Interviewer: The target is a WbuC family cupin fold metalloprotein from Chromatiaceae.

Target sequence: MLAKTSALARQSPRGRIIQRLHKQDDAPLHRMVNVMQPGSYARPHRHSNPPKAEAFIVLSGAVRFVAFDDRGDILQCLDMRPGSATFGVDIEPGVWHTLIVLEPDTSLFEVKDGPYSPGSDKDFADWSPAEGTPESARFLDELIKQTDGMPSGPAR

Starting minibinder: GLTEEEYERIKEIAEEVVARMLNGEPPENDEFSVLIDDPELDEVVLERKLEDGRELLVLIWSNLKGEYAVYVLINLEKVESFVIPK

Predicted starting complex, target first:
């Protein structure tokens, strides 16, 4: 499954493929494998209506977690790798965040509260560009540069 | 590669699946299994293993031009692409 899904992610214009393990949108516990390649842009978002906790565990590759305040200023960044001291992140409900893919063939195990409600599952951050636009590529490049200069770990 | 007959059949199937997606119906077809169905992202991956051992994947997603883009992969390598208007 992961080898096939990684190859599909390389072909996907989003640079990622999500394999859902839950069978129904109304399942109380959502689990999925998120397979991502470098250059994939997930628009900064949060889960607030309803509030949902979520967690990511890195299965392969490497990813940078970035959390933002309401204005788009970076509160925290955290580089995550399997088998390291930092192998995942637990995200409180309502936190603006995104992920930056650091290595090819990266995969994450993701858990979050259900149910999924179309149209309300994610708030997208207004200060961030939409996926699939030229602005998104520039935004991602600048975010990588900005976070490359920051300490990895929780903001204090 | 795909033969001309295989390509035309895959195109017919993709058009049928897209019509179902546009109507909010399950993106199913009798000849393929649904590997990925993501109604939030408007994305479907169909899978079929042929008798000769080739593995087909048909990746369908909504592009920014108001079309569904379709990629056909054989053994995980893209061999065809086309679009289906919404």
């Amino acid at each position: 499954m992961l080898a096939k899904t990684s190859a599909l992610a390389r072909q996907s214009p989003r640079g990622r493929i999500i394999q859902r393990l839950h069978k129904q949108d109304d399942a109380p516990l959502h689990r999925m494998v998120n397979v991502m390649q470098p250059g994939s842009y997930a628009r900064p978002h949060r889960h607030s209506n309803p509030p949902k906790a979520e967690a990511f565990i890195v299965l392969s590759g490497a990813v940078r977690f970035v959390a933002f305040d309401d204005r788009g200023d970076i509160l925290q960044c955290l580089d995550m790798r399997p088998g390291s001291a930092t192998f995942g992140v637990d995200i409180e409900p309502g936190v603006w965040h995104t992920l930056i893919v650091l290595e090819p063939d990266t995969s994450l195990f993701e858990v979050k509260d259900g149910p999924y409600s179309p149209g309300s599952d994610k708030d997208f951050a207004d200060w961030s560009p939409a996926e699939g636009t030229p602005e998104s590529a520039r935004f991602l490049d600048e975010l990588i540069k900005q976070t490359d200069g920051m300490p990895s770990g929780p903001a204090r | 590669g795909l033969t001309e007959e295989e390509y035309e059949r895959i195109k017919e199937i993709a058009e049928e699946v897209v019509a179902r997606m546009l109507n909010g119906e399950p993106p199913e077809n009798d000849e393929f299994s649904v590997l990925i169905d993501d109604p939030e992202l408007d994305e479907v991956v169909l899978e079929r293993k042929l008798e000769d051992g080739r593995e087909l994947l048909v990746l369908i997603w909504s592009n920014l031009k108001g079309e569904y883009a379709v990629y056909v992969l054989i053994n995980l390598e893209k061999v065809e692409s086309f679009v289906i208007p919404k």

Designer: Every structure and every verdict on binding here is computed, not measured.

Interviewer: The first trial is E16R, at a position in the binder's first helix with no lasting target contact. How does it alter recognition?

Designer: Predicted recognition is essentially unchanged. The arginine finds no steady partner either, which probably explains why reversing the charge matters so little. The starting design stays.

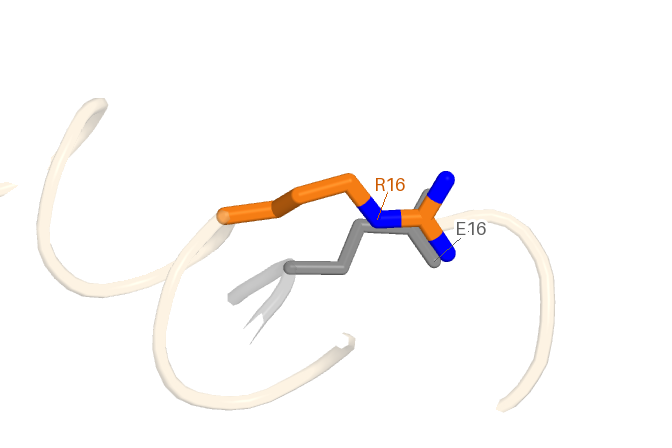
E16R has no target residue near enough to draw; close-ups show old side chains in gray, new ones in orange and target residues in blue. Throughout, dashed lines are the polar contacts of just the one model drawn; only those that persist from model to model count as bonds in the text.

Interviewer: Suppose I36L+E40F+V45F is introduced. Binder I36 rests on target I17 and Q19, E40 on target Y116 near the like-charged D121, and V45 on target L8. What happens?

Designer: Binding is predicted to weaken, so the set is dropped. The binder has no reliable placement, and no single substitution can be blamed.

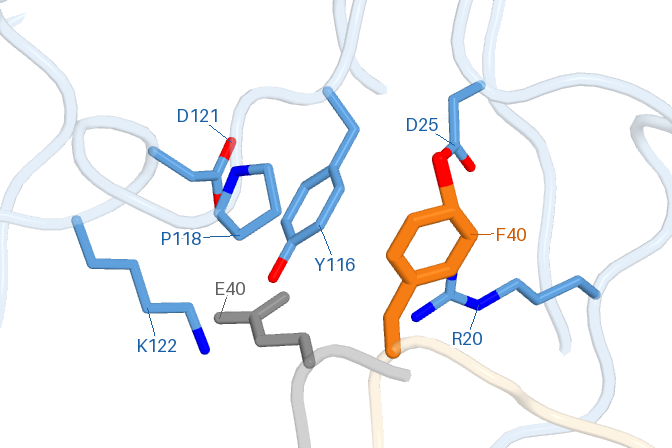
E40F is shown with target residues including R20, Y116, D121 and K122.

Interviewer: Does I36H alone, in the first strand against target I17 and Q19, tighten or loosen the modelled complex?

Designer: It loosens the modelled complex, so isoleucine stays. The new contacts are uncertain, but a polar ring may be a poor substitute for an aliphatic side chain beside target I17.

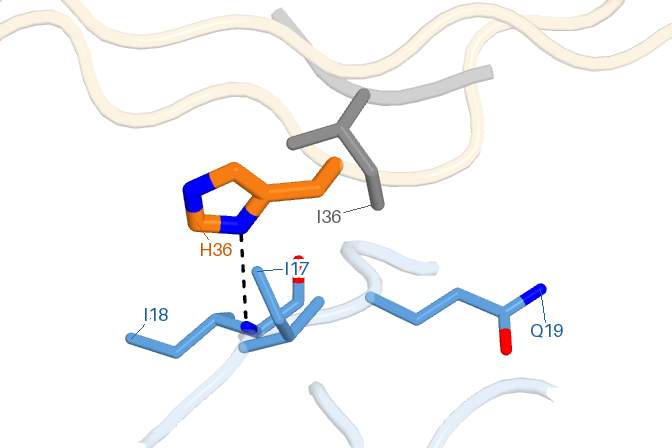
I36H is shown with target I17, I18 and Q19.

Interviewer: What do you anticipate from E55F+L59F+L73A? Binder E55 forms a salt bridge with target K4, while L59 and L73 graze target L8 and Q11, with L59 also reaching I17.

Designer: A predicted decline, so the starting design stands. No dependable arrangement emerges. Losing the salt bridge or reshaping the sheet's face could contribute, but the effects cannot be separated.

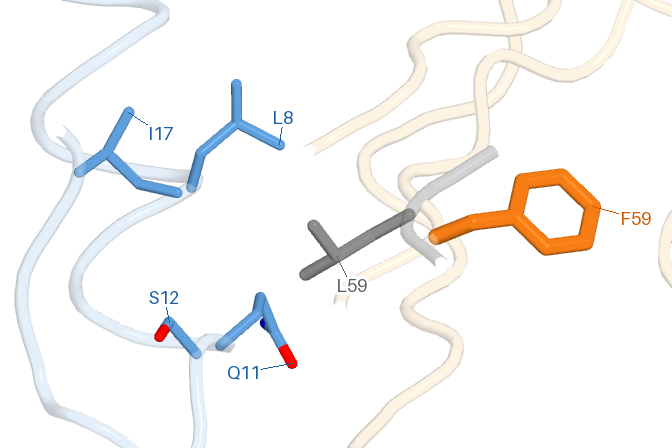
L59F, overlaid on the earlier design's pose, is shown with target L8, Q11, S12 and I17.

Interviewer: Binder W61, in the third strand, lies against target P13. How does W61A alter recognition?

Designer: Predicted recognition improves greatly, making this the best design so far. Alanine still meets P13, and binder N63 joins it. Binder L59 now rests on target S12, and Y71 hydrogen bonds to the backbone of target Q11, although I36 loses its packing against target I17. The bulky tryptophan was probably holding the binder's sheet away from this target loop.

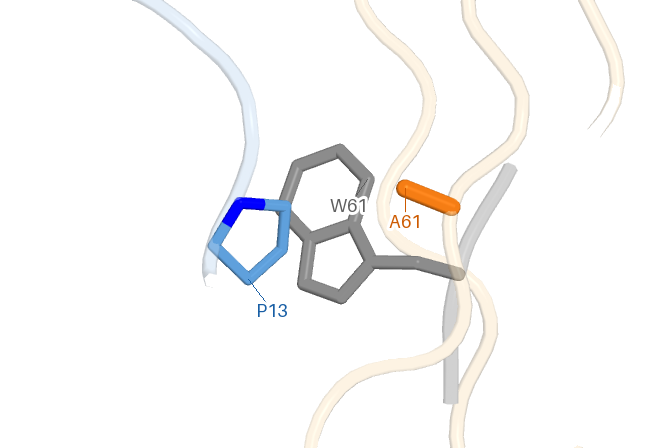
W61A is shown with target P13.

Interviewer: Suppose E43T+A69S+Y71V is added. Binder E43 brushes target S12, R16 and I17, A69 just reaches target P13, and Y71 both packs and hydrogen bonds with target Q11. What happens?

Designer: Binding is predicted to improve, and all three carry forward. T43 lightly contacts target I17, S69 remains near P13, and V71 keeps the Q11 packing without the hydrogen bond. Binder S62 gains a hydrogen bond to target R14. Smaller side chains at 43 and 71 may ease the fit, though no substitution can take individual credit.

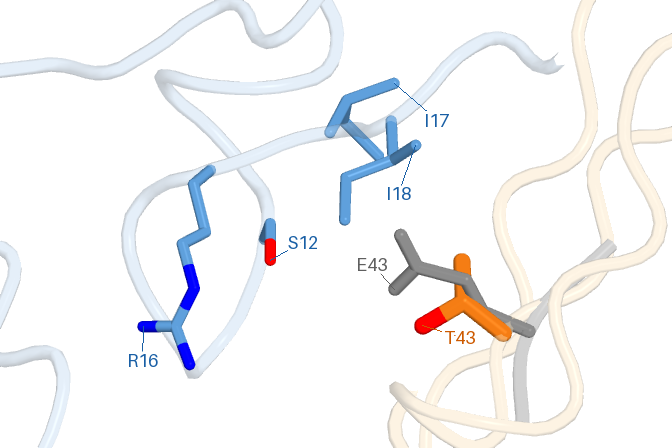
E43T is shown with target S12, R16, I17 and I18.

Interviewer: That second-strand threonine only skims target I17. Does T43Y tighten or loosen the modelled complex?

Designer: It loosens the modelled complex considerably, so threonine stays. Tyrosine packs against target I17 and hydrogen bonds to the I18 backbone, but binder L41 loses its packing with target R16, and S62 loses a hydrogen bond to target R14. The large ring seems to make its contacts at its neighbours' expense.

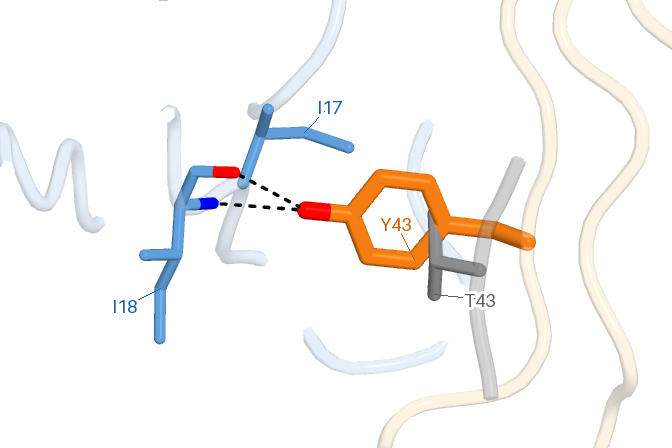
T43Y is shown with target I17 and I18.

Interviewer: Binder L76 sits in a loop against the target's helical A3, K4 and A7. What do you expect from L76Q?

Designer: Essentially no change in predicted binding, and leucine is retained. Glutamine keeps only the K4 contact, suggesting that the two alanine contacts contribute little.

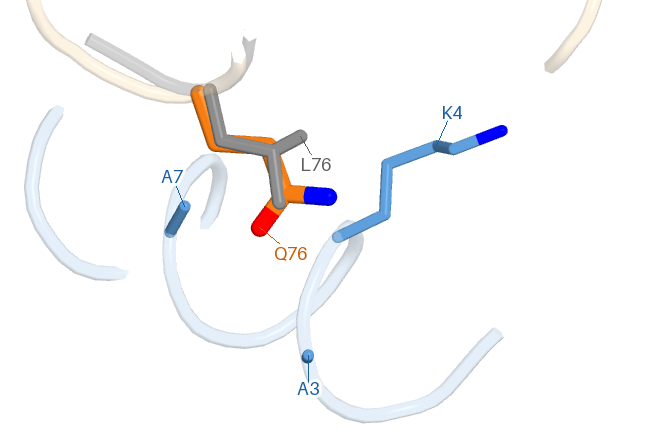
L76Q is shown with target A3, K4 and A7.

Interviewer: How does E40F+E47D+L59V alter recognition? Binder E40 now forms salt bridges with target R20 and K122 while resting on Y116. E47 pairs with target K4, and L59 lies against target Q11 and S12.

Designer: Predicted recognition worsens sharply, and none is kept. F40 contacts target I18, M32 and Y116, D47 has no stable partner, and V59 shifts to target L8. Binder I36 and D38 gain contacts too, but these apparently fail to make up for the lost salt bridges and packing. Each substitution's share is unknown.

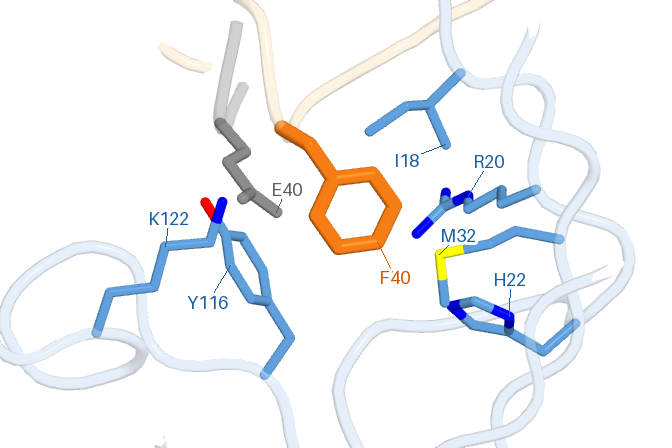
E40F is shown with target residues including I18, R20, M32, Y116 and K122.

Interviewer: Suppose K78L is introduced in the fifth strand, where the lysine leans on target Q11. What happens?

Designer: Predicted binding becomes much weaker, so lysine stays. The variant cannot be placed with confidence, leaving no contacts to explain the loss.

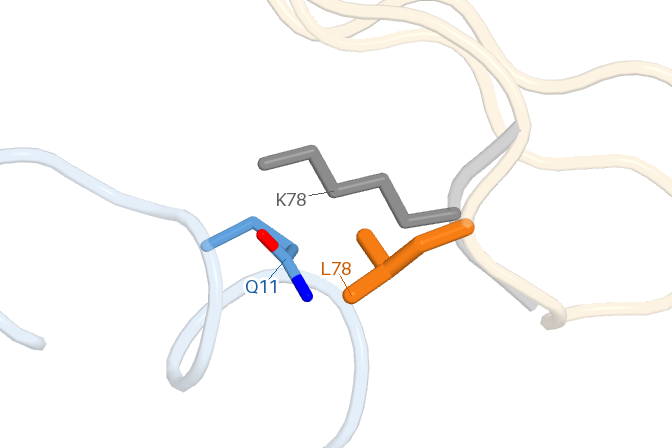
K78L, overlaid on the earlier design's pose, is shown with target Q11.

Interviewer: Does I36H+L41Q+L59Y tighten or loosen the modelled complex? Binder I36 now grazes target T5, I17 and I18. L41 lies against target R14, R16 and I18, with a backbone hydrogen bond to R14, and L59 meets target Q11 and S12.

Designer: The modelled complex is far looser, and the set is discarded. All three new residues make hydrogen bonds with the target: H36 to the I18 backbone, Q41 to R14, and Y59, which also packs broadly, to S12. Yet the packing of L41 disappears, as do the bonds from binder S62 to R14. The new polar contacts may be poor compensation, though the causes are entangled.

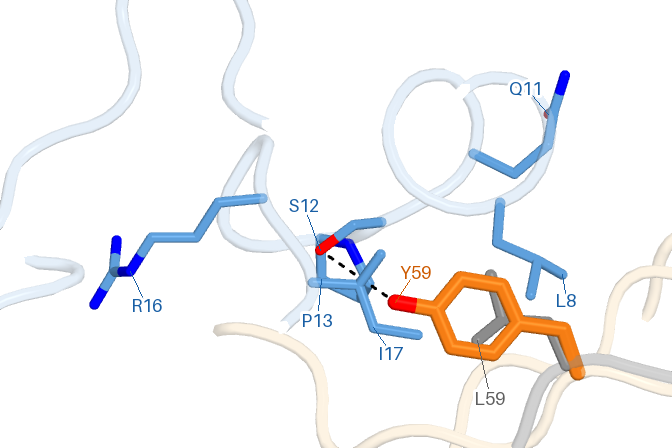
L59Y is shown with target residues including L8, Q11, S12 and I17.

Interviewer: Binder S62, in the third strand, hydrogen bonds to target R14 through both backbone and side chain. What do you anticipate from S62D?

Designer: A predicted improvement, giving the best design so far. Aspartate only brushes target P13 and R14. Elsewhere, binder L35, D38 and P39 gain packing against target K4, I18 and R20 respectively, while L76 leaves target A3. A negative charge near arginine may help, but no salt bridge appears, so a small resettling of the binder is also plausible.

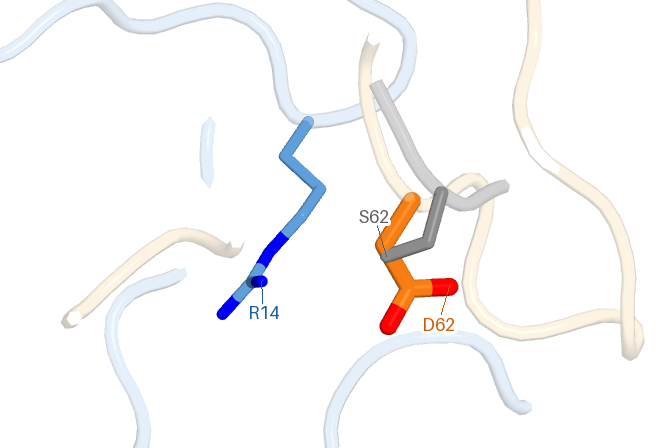
S62D is shown with target R14.

Interviewer: With binder L76 now touching target K4 and A7, how does L76E alter recognition?

Designer: Predicted recognition is about the same, so leucine remains. Glutamate keeps both contacts without forming a salt bridge to K4. As with glutamine, this position seems to tolerate a polar side chain.

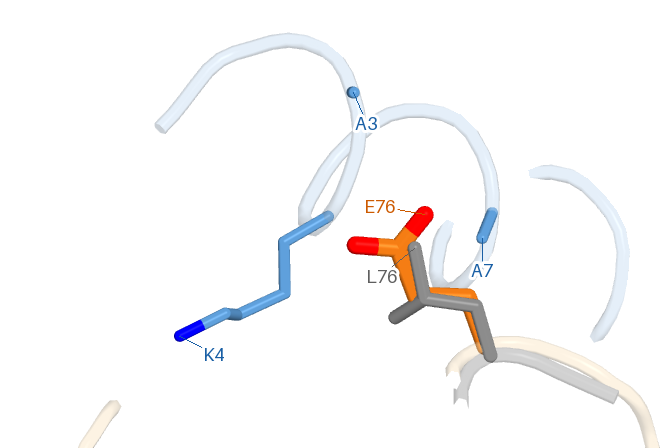
L76E is shown with target A3, K4 and A7.

Interviewer: Suppose P39F is introduced, replacing a loop proline that nestles against target R20 and Y116. What happens?

Designer: Binding is predicted to weaken greatly, and proline stays. There is no trustworthy arrangement to inspect. Proline may hold the loop in a useful shape, or phenylalanine may simply be too large.

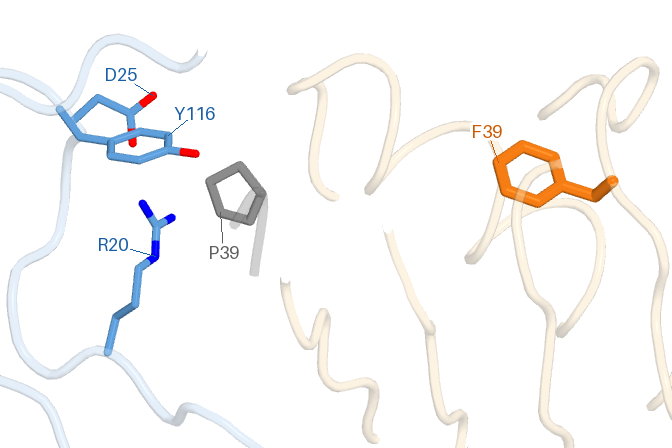
P39F, overlaid on the earlier design's pose, is shown with target R20, D25 and Y116.

Interviewer: Binder L35, in the first strand, contacts target K4. Does L35M tighten or loosen the modelled complex?

Designer: Neither; predicted binding hardly moves, and leucine is kept. Methionine reaches target L8 as well as K4, and binder L76 regains target A3, but L41 loses its packing against target I17. These shifts may cancel out.

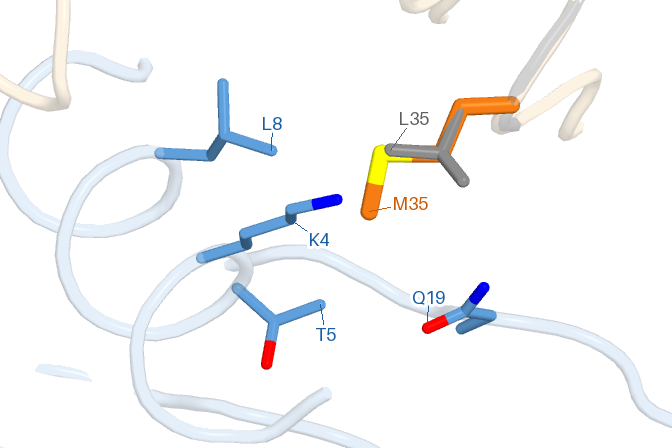
L35M is shown with target K4, T5, L8 and Q19.

Interviewer: Which design is best overall?

Designer: The one carrying E43T+W61A+S62D+A69S+Y71V. Its predicted binding is far better than the starting design's, and its interface is modelled with confidence.

Final sequence: GLTEEEYERIKEIAEEVVARMLNGEPPENDEFSVLIDDPELDTVVLERKLEDGRELLVLIADNLKGEYSVVVLINLEKVESFVIPK

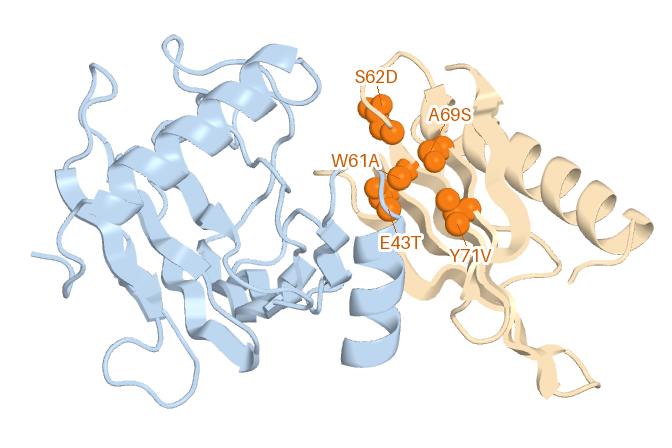
The whole final complex shows the target in pale blue and the binder in pale orange, with side chains that differ from the start as orange spheres.

Interviewer: What does this target want from a binder?

Designer: The predictions favor compact side chains facing the target's Q11 to I17 stretch. The clearest case is alanine at binder position 61, against target P13. Aspartate at 62 also helps, as do T43, S69 and V71 as a group.

They favor keeping binder P39 against target R20 and Y116, K78 against target Q11, and isoleucine at 36. Binder L41, V45 and L59 supply nonpolar packing, while E40 and E47 pair with target K122 and K4, although those five are varied only in combinations. Position 76 accepts glutamine or glutamate, and 35 accepts methionine.

The main thing to avoid is aromatic bulk at 39, 43 or 61. A large side chain can add contacts of its own and still leave the predicted interface worse overall.